The target was a bacterial DUF3224 domain-containing protein.

Target sequence: MSQQHVAGPFDVTVTPQGQPEVRDGVTTGRMAIDKRYHGELEGTGVGEMLSAMTTTEGSAGYVAIERVSGTLQGKRGSFVVQHSGTMARGAQALSITVVPDSGTGELAGIAGTMHIRIEERKHFYEFDFILPQA

Starting minibinder sequence: DDLDDFFSEEEFEGLEMFMDMMKAQLKQLRSLEKEGLLNPKEKKIFRKQVRFFKKAYEKRKKKNR

All structures and binding effects here were predicted from modelled interfaces, not measured.

## Variant 1: Gln25Met and Gln28Ser

Gln25Met and Gln28Ser replaced two glutamines in helix 2 of the starting binder, which had no reliable placement on the target and so no assignable contacts. Flag on the pair: possibly no effect on predicted affinity. The variant could not be placed reliably either, and the starting design remained the parent.

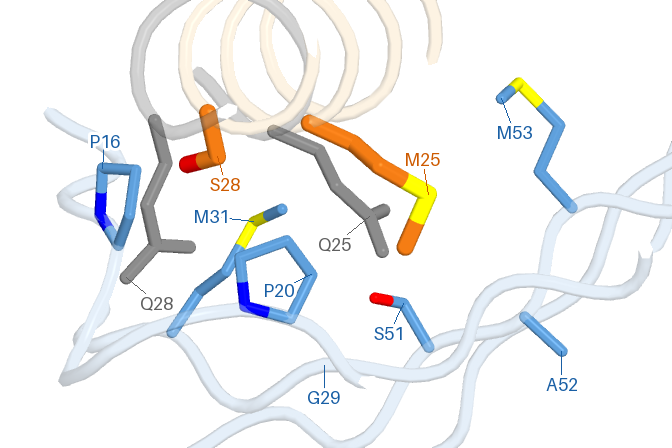
Gln25Met and Gln28Ser, with old side chains in gray, new ones in orange, and target residues including Pro16, Pro20, Met31 and Met53 in blue. Each close-up shows one of several predicted models, with close polar atoms joined by dashes; only those that persist from model to model count as bonds in the text.

## Variant 2: Phe52Asn

Phe52Asn exchanged an aromatic ring in binder helix 3, with no known contacts, for a small amide. The Phe52Asn form was predicted to grip the target far more tightly, and it became the parent. The binder now took a defined position, with its Asn52 hydrogen-bonded to the backbone of target Thr55 and resting against Glu57 in the same loop. The bulky ring may have kept the helix from settling beside this loop.

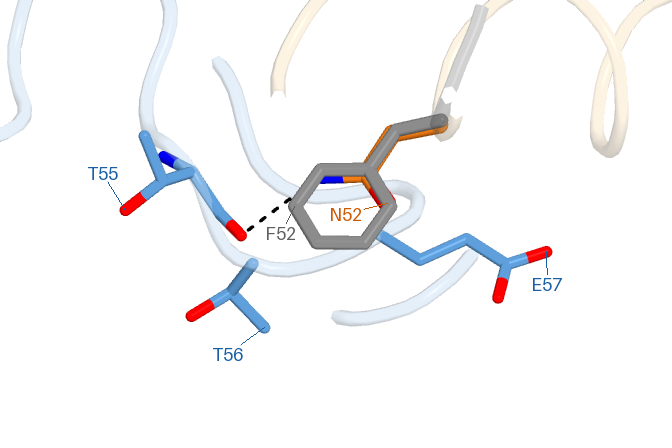
Phe52Asn beside target Thr55, Thr56 and Glu57.

## Variant 3: Leu15Val

Leu15Val shortened a binder loop residue whose backbone hydrogen-bonded to target His123. The resulting complex was predicted to bind less tightly than the parent and was set aside. Val15 only grazed His123, and binder Asp20 also lost its hydrogen bond to that histidine. Valine branches close to the backbone and may have shifted the loop, a cost that new bonds from binder Gln25 and Arg60 apparently did not repay.

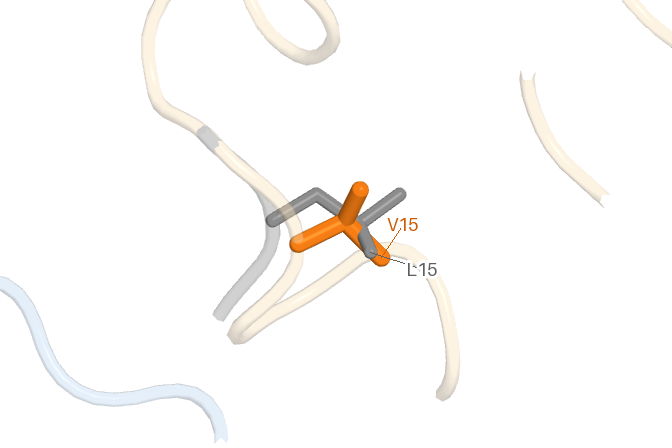
Leu15Val, with no target residue near enough to be drawn.

## Variant 4: Leu26Phe and Leu32Ala

Binder helix 2 was altered by Leu26Phe and Leu32Ala, at leucines that had lain against target Met53 and Pro20, respectively. The predicted grip was thereby greatly loosened, and the parent was kept. No dependable binding mode remained. Crowding by the ring or lost nonpolar contact at the alanine could have been responsible, but the two substitutions were not tested apart.

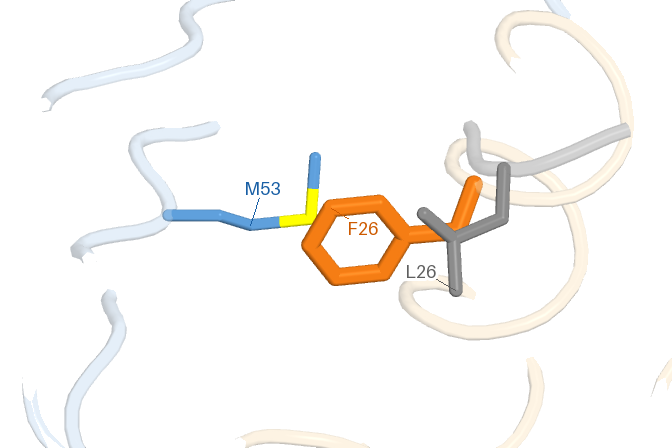
Leu26Phe beside target Met53.

## Variant 5: Glu16Arg

Glu16Arg reversed the charge of a binder loop residue that hydrogen-bonded to target Gln92. Flag on Glu16Arg: a possible loss of affinity in the model, so it was dropped. Arg16 lay against target Ile118 instead, and the bond between binder Asp20 and target His123 disappeared. The new packing was probably a poor trade for those polar links.

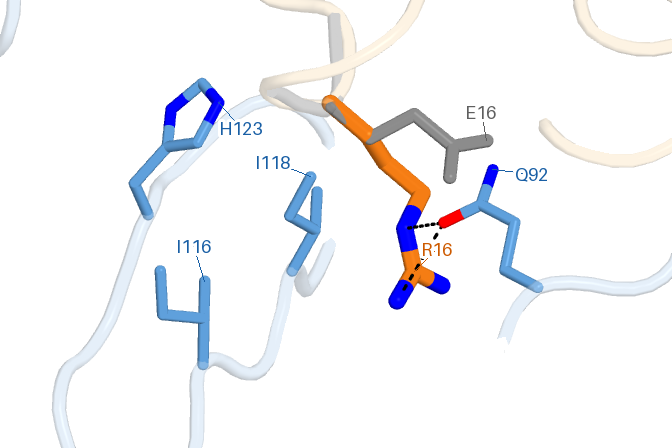
Glu16Arg with target Gln92, Ile116, Ile118 and His123.

## Variant 6: Asn52Leu

Asn52Leu removed the amide in binder helix 3 that bonded to the backbone of target Thr55 and touched Glu57. The Asn52Leu form was computed to hold the target about as tightly as the parent, which kept Asn52. Leucine lay along target Thr55, Thr56 and Glu57 without a hydrogen bond. This suggested that the earlier gain owed more to removing phenylalanine than to the bond made by asparagine.

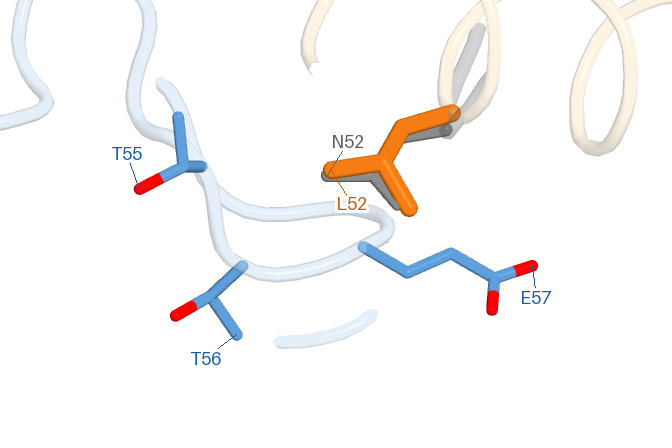
Asn52Leu with target Thr55, Thr56 and Glu57.

## Variant 7: Gln49Glu

Gln49Glu turned an amide in binder helix 3 into an acid. The glutamine had hydrogen-bonded to target Thr27 and the backbone of Met53 and Thr54, while touching Met53 and Thr55. The modelled complex bound less tightly than the parent, and Gln49 stayed. Glu49 kept the Thr27 bond and Met53 packing but lost the backbone bonds and Thr55 contact. Charged glutamate cannot donate hydrogen bonds, so this stretch of target backbone probably needed the amide's donor group.

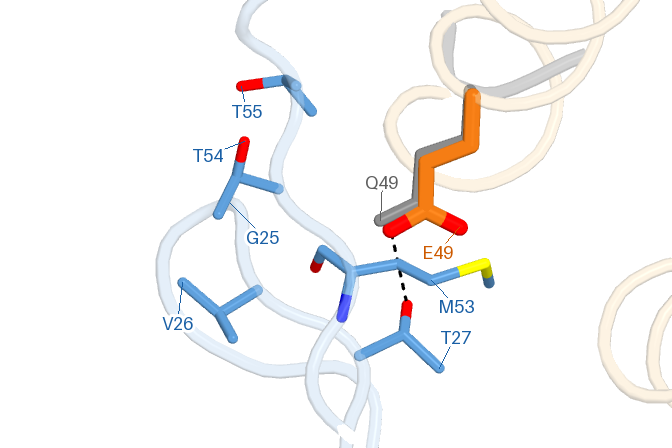
Gln49Glu near target Thr27, Met53, Thr54 and Thr55.

## Variant 8: Met17Gln

The binder was altered by Met17Gln, at a helix 2 methionine nestled against target Val12, Met49 and Tyr62. Its predicted grip loosened sharply, and the substitution was discarded. Gln17 hydrogen-bonded to Tyr62 but gave up the packing. Because the two side chains are similar in length, the likely cause was a polar group on a hydrophobic patch of the target's strands.

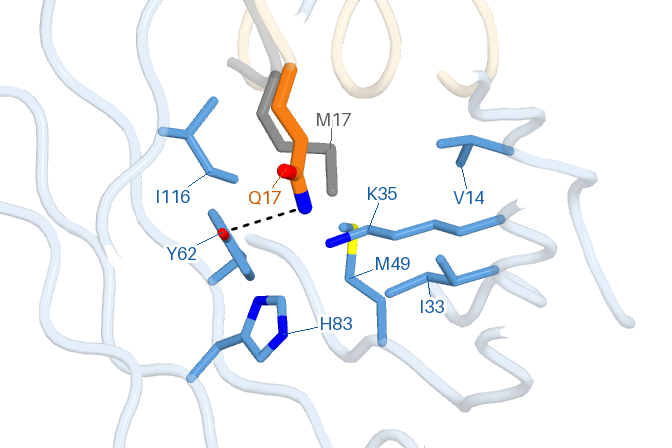
Met17Gln among target residues including Val14, Ile33, Met49 and Tyr62.

## Variant 9: Gln49Arg

Gln49Arg put a long, positive side chain in binder helix 3, where glutamine had bridged target Thr27 and the backbone of Met53 and Thr54. Flag on Gln49Arg: a possible large loss of predicted affinity, leaving the parent in place. The binder no longer had a trustworthy position. Arginine can donate hydrogen bonds, so the site presumably depended on glutamine's size and geometry as well.

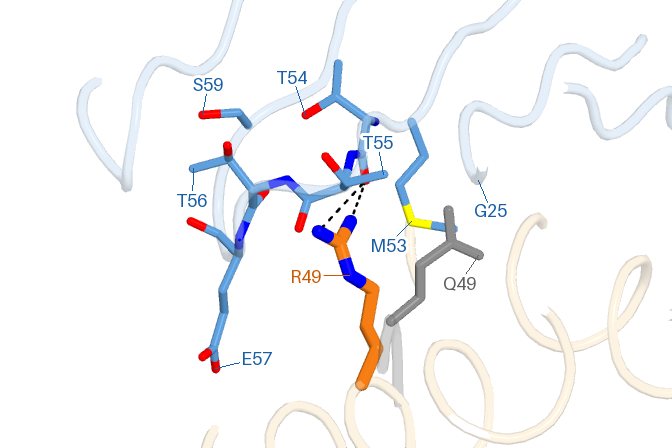
Gln49Arg near target Gly25, Met53, Thr54, Thr55 and Glu57.

## Variant 10: Arg60Gly

Arg60Gly removed a side chain in binder helix 3 that only brushed target Met87, Gly90 and Gln92. The Arg60Gly form was expected to grip about as tightly as the parent and was not adopted. Gly60 made no lasting contact, and binder Phe18 lost touch with target Gly61. The arginine seemed to contribute little at this edge of the interface.

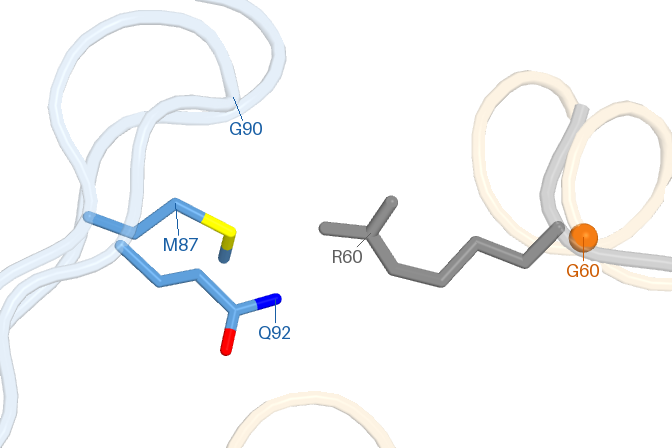
Arg60Gly with target Met87, Gly90 and Gln92.

## Variant 11: Glu16Gln and Phe18Gly

Glu16Gln neutralized the binder loop residue bonded to target Gln92. Phe18Gly removed a helix 2 ring that covered target Ala60 to Tyr62, Gly85 to Met87, and Gln92. The complex was predicted to bind about as tightly as the parent, which was retained.

Gln16 kept the Gln92 bond and added packing there, while Gly18 only skimmed Tyr62 and Met87. Despite its broad footprint, the ring may have been dispensable, although compensation by Gln16 could not be excluded.

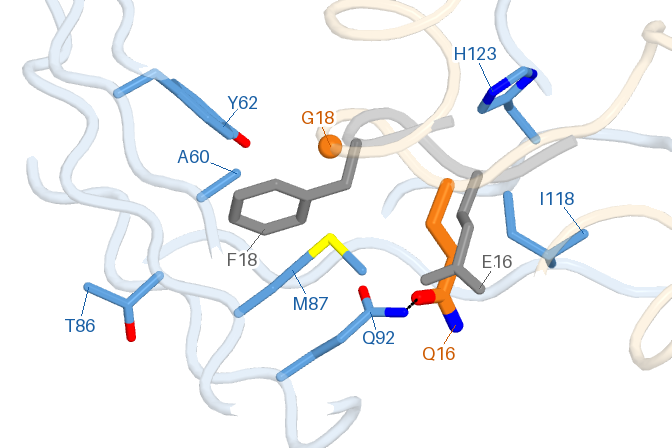
Phe18Gly and Glu16Gln near target Ala60, Tyr62, Met87 and Gln92.

## Variant 12: Met21Lys

Binder helix 2 was altered by Met21Lys, where methionine had sat against target Met31, Met49, Ser51 and Tyr62. The computed grip became much looser, and Met21 was kept. The variant had no credible docked arrangement. Burying a charge on this largely nonpolar surface was probably too costly, in keeping with the result at neighboring binder position 17.

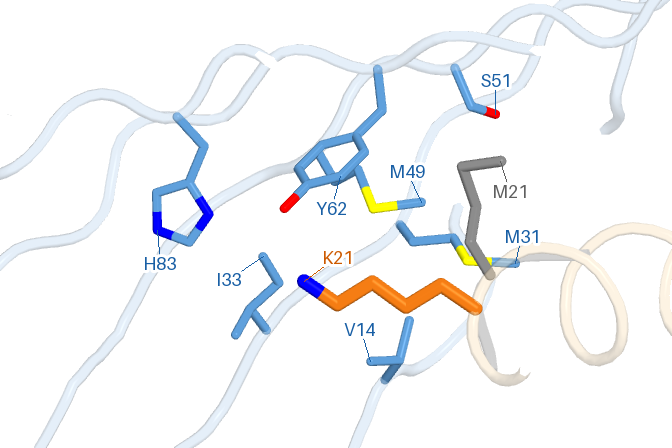
Met21Lys among target residues including Met31, Met49, Ser51 and Tyr62.

## Variant 13: Phe18Glu and Gln25His

Phe18Glu and Gln25His both fell in binder helix 2. The ring had covered the target around Tyr62 and Met87, and the glutamine had touched target Thr27, Met31 and Met53. Flag on the pair: possibly no change in predicted affinity, and neither was carried forward.

Glu18 hydrogen-bonded to target Gln92 and the Thr86 backbone. His25 kept the glutamine's partners, reached target Gly29 and bonded to Ser51. Contacts lost at binder Asp20, Met21 and Ala24 may have offset these gains.

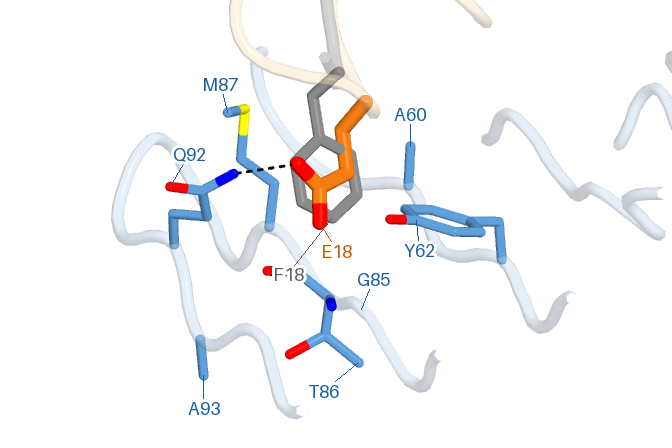
Phe18Glu near target Tyr62, Thr86, Met87 and Gln92.

## Variant 14: Asn52Val

Asn52Val placed a small branched side chain in binder helix 3, where asparagine bonded to the target's Thr55 backbone and touched Glu57. The Asn52Val form gripped about as tightly in the prediction, so the parent stood. Val52 leaned on Thr55 and Glu57, and binder Arg60 gained a bond to the backbone of target Gly90. As with leucine, a side chain smaller than phenylalanine appeared to suffice.

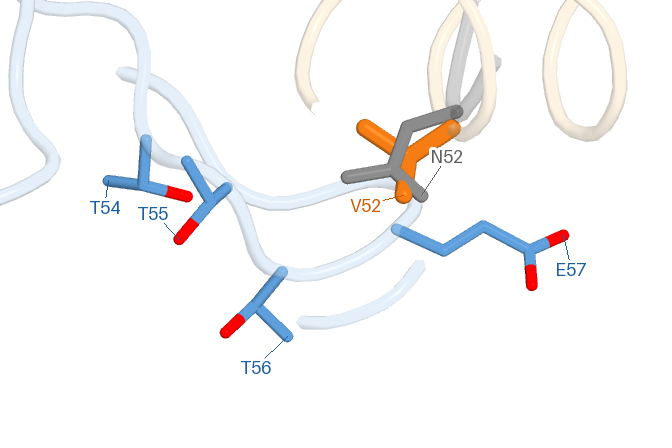
Asn52Val beside target Thr54, Thr55, Thr56 and Glu57.

## Variant 15: Asp20Lys

Asp20Lys reversed the charge of a residue in binder helix 2 that hydrogen-bonded to target His123. The complex was predicted to bind more tightly than the parent, and this variant took its place.

Lys20 gave up that bond and lay against target Val12, probably using its long hydrocarbon stem. Binder Leu29 reached target Val22, and binder Asn64 gained packing and a backbone hydrogen bond with target Arg121. Binder Met21 and Ala24 lost touch with target Met31 and Val14, respectively. Such scattered changes suggested that a small repositioning of the binder contributed.

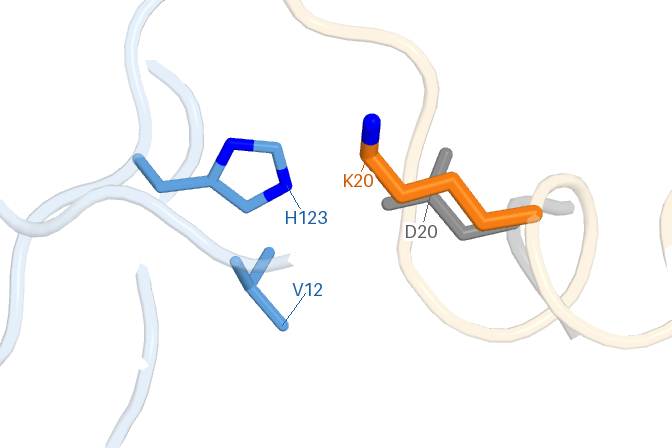
Asp20Lys with target Val12 and His123.

## Variant 16: Glu13Asp and Lys20Ala

The binder was altered by Glu13Asp and Lys20Ala, shortening a loop residue that touched target Arg121 and the helix 2 residue that touched target Val12. Its predicted grip was thereby loosened, and both were dropped.

Asp13 scarcely reached Arg121, and Ala20 only grazed target Val14. The backbones of binder Gly14 and Asn64 also lost their bonds to Arg121. Side-chain reach may have mattered at either position, but the pair did not reveal which.

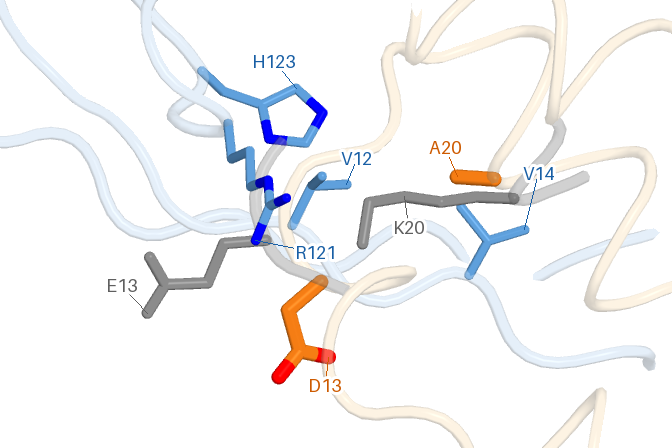
Lys20Ala and Glu13Asp with target Val12, Val14, Arg121 and His123.

## Variant 17: Gln25Met

Gln25Met, this time alone, replaced the amide in binder helix 2 that rested on target Thr27, Met31 and Met53. Flag on Gln25Met: a possible loss of computed affinity, so Gln25 stayed. Met25 kept Met31 and Met53 and added target Thr28 and Ser51, but left Thr27.

The contacts did not clearly explain the loss. A polar group near Thr27 may have been preferable, which would fit the tolerated histidine in variant 13. Variant 1 had no defined interface for methionine to disturb.

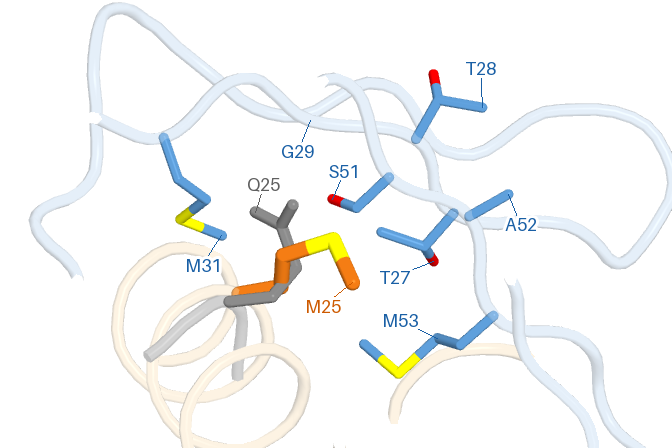
Gln25Met near target Thr27, Thr28, Met31, Ser51 and Met53.

## Variant 18: Glu16Asp and Met21Phe

Glu16Asp shortened the binder loop acid bonded to target Gln92, and Met21Phe enlarged a helix 2 residue that now touched target Met49 and Ser51. This form of the binder was predicted to grip more tightly, and both substitutions were kept.

Asp16 preserved the Gln92 bond. Phe21 retained the methionine's partners and extended over target Ala60, Gly61 and Tyr62, while binder Phe18 withdrew from Ala60 and Gly61. Fuller coverage of this nonpolar patch was a plausible reason, though neither substitution was tested alone.

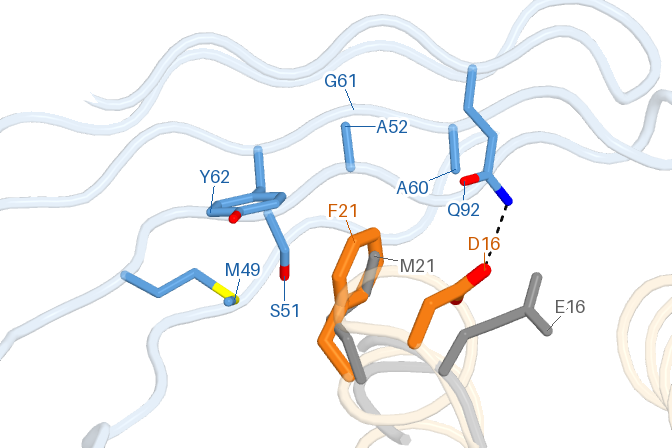
Met21Phe and Glu16Asp near target Met49, Ser51, Ala60, Gly61, Tyr62 and Gln92.

## What the predictions favored

The best design overall was variant 18, carrying Glu16Asp, Asp20Lys, Met21Phe and Phe52Asn. It had a confidently modelled interface and was predicted to bind far more tightly than the start.

Final sequence: DDLDDFFSEEEFEGLDMFMKFMKAQLKQLRSLEKEGLLNPKEKKIFRKQVRNFKKAYEKRKKKNR

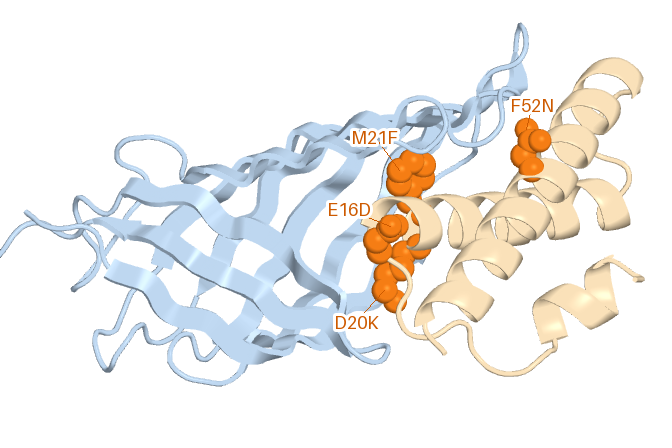
The whole final complex, with the target in pale blue, the binder in pale orange, and side chains that differ from the start as orange spheres.

The predictions favored hydrophobic side chains at binder positions 17 and 21, finally methionine and phenylalanine, over the target strands around Met49 and Tyr62. They also favored glutamine at binder position 49, bonded to target Thr27 and the backbone of Met53 and Thr54. Beside the target's Thr55 loop, binder position 52 accepted asparagine, leucine or valine about equally.

Around these anchors, the preferred binder had Lys20 reaching target Val12, a polar residue at position 25, and a hydrogen-bond partner for target Gln92 at position 16. Its loop backbone at Gly14 and Leu15 bonded to target Arg121 and His123. Binder Arg60 appeared dispensable, and Phe18 was replaceable in both paired variants, so extensive contact alone did not identify an anchor.

The predictions weighed most heavily against a binder with phenylalanine at 52, a polar or charged residue at 17 or 21, arginine at 49, or Leu26Phe combined with Leu32Ala. They also disfavored valine at 15, arginine at 16, methionine at 25, glutamate at 49, and shortening the side chains at 13 and 20 together.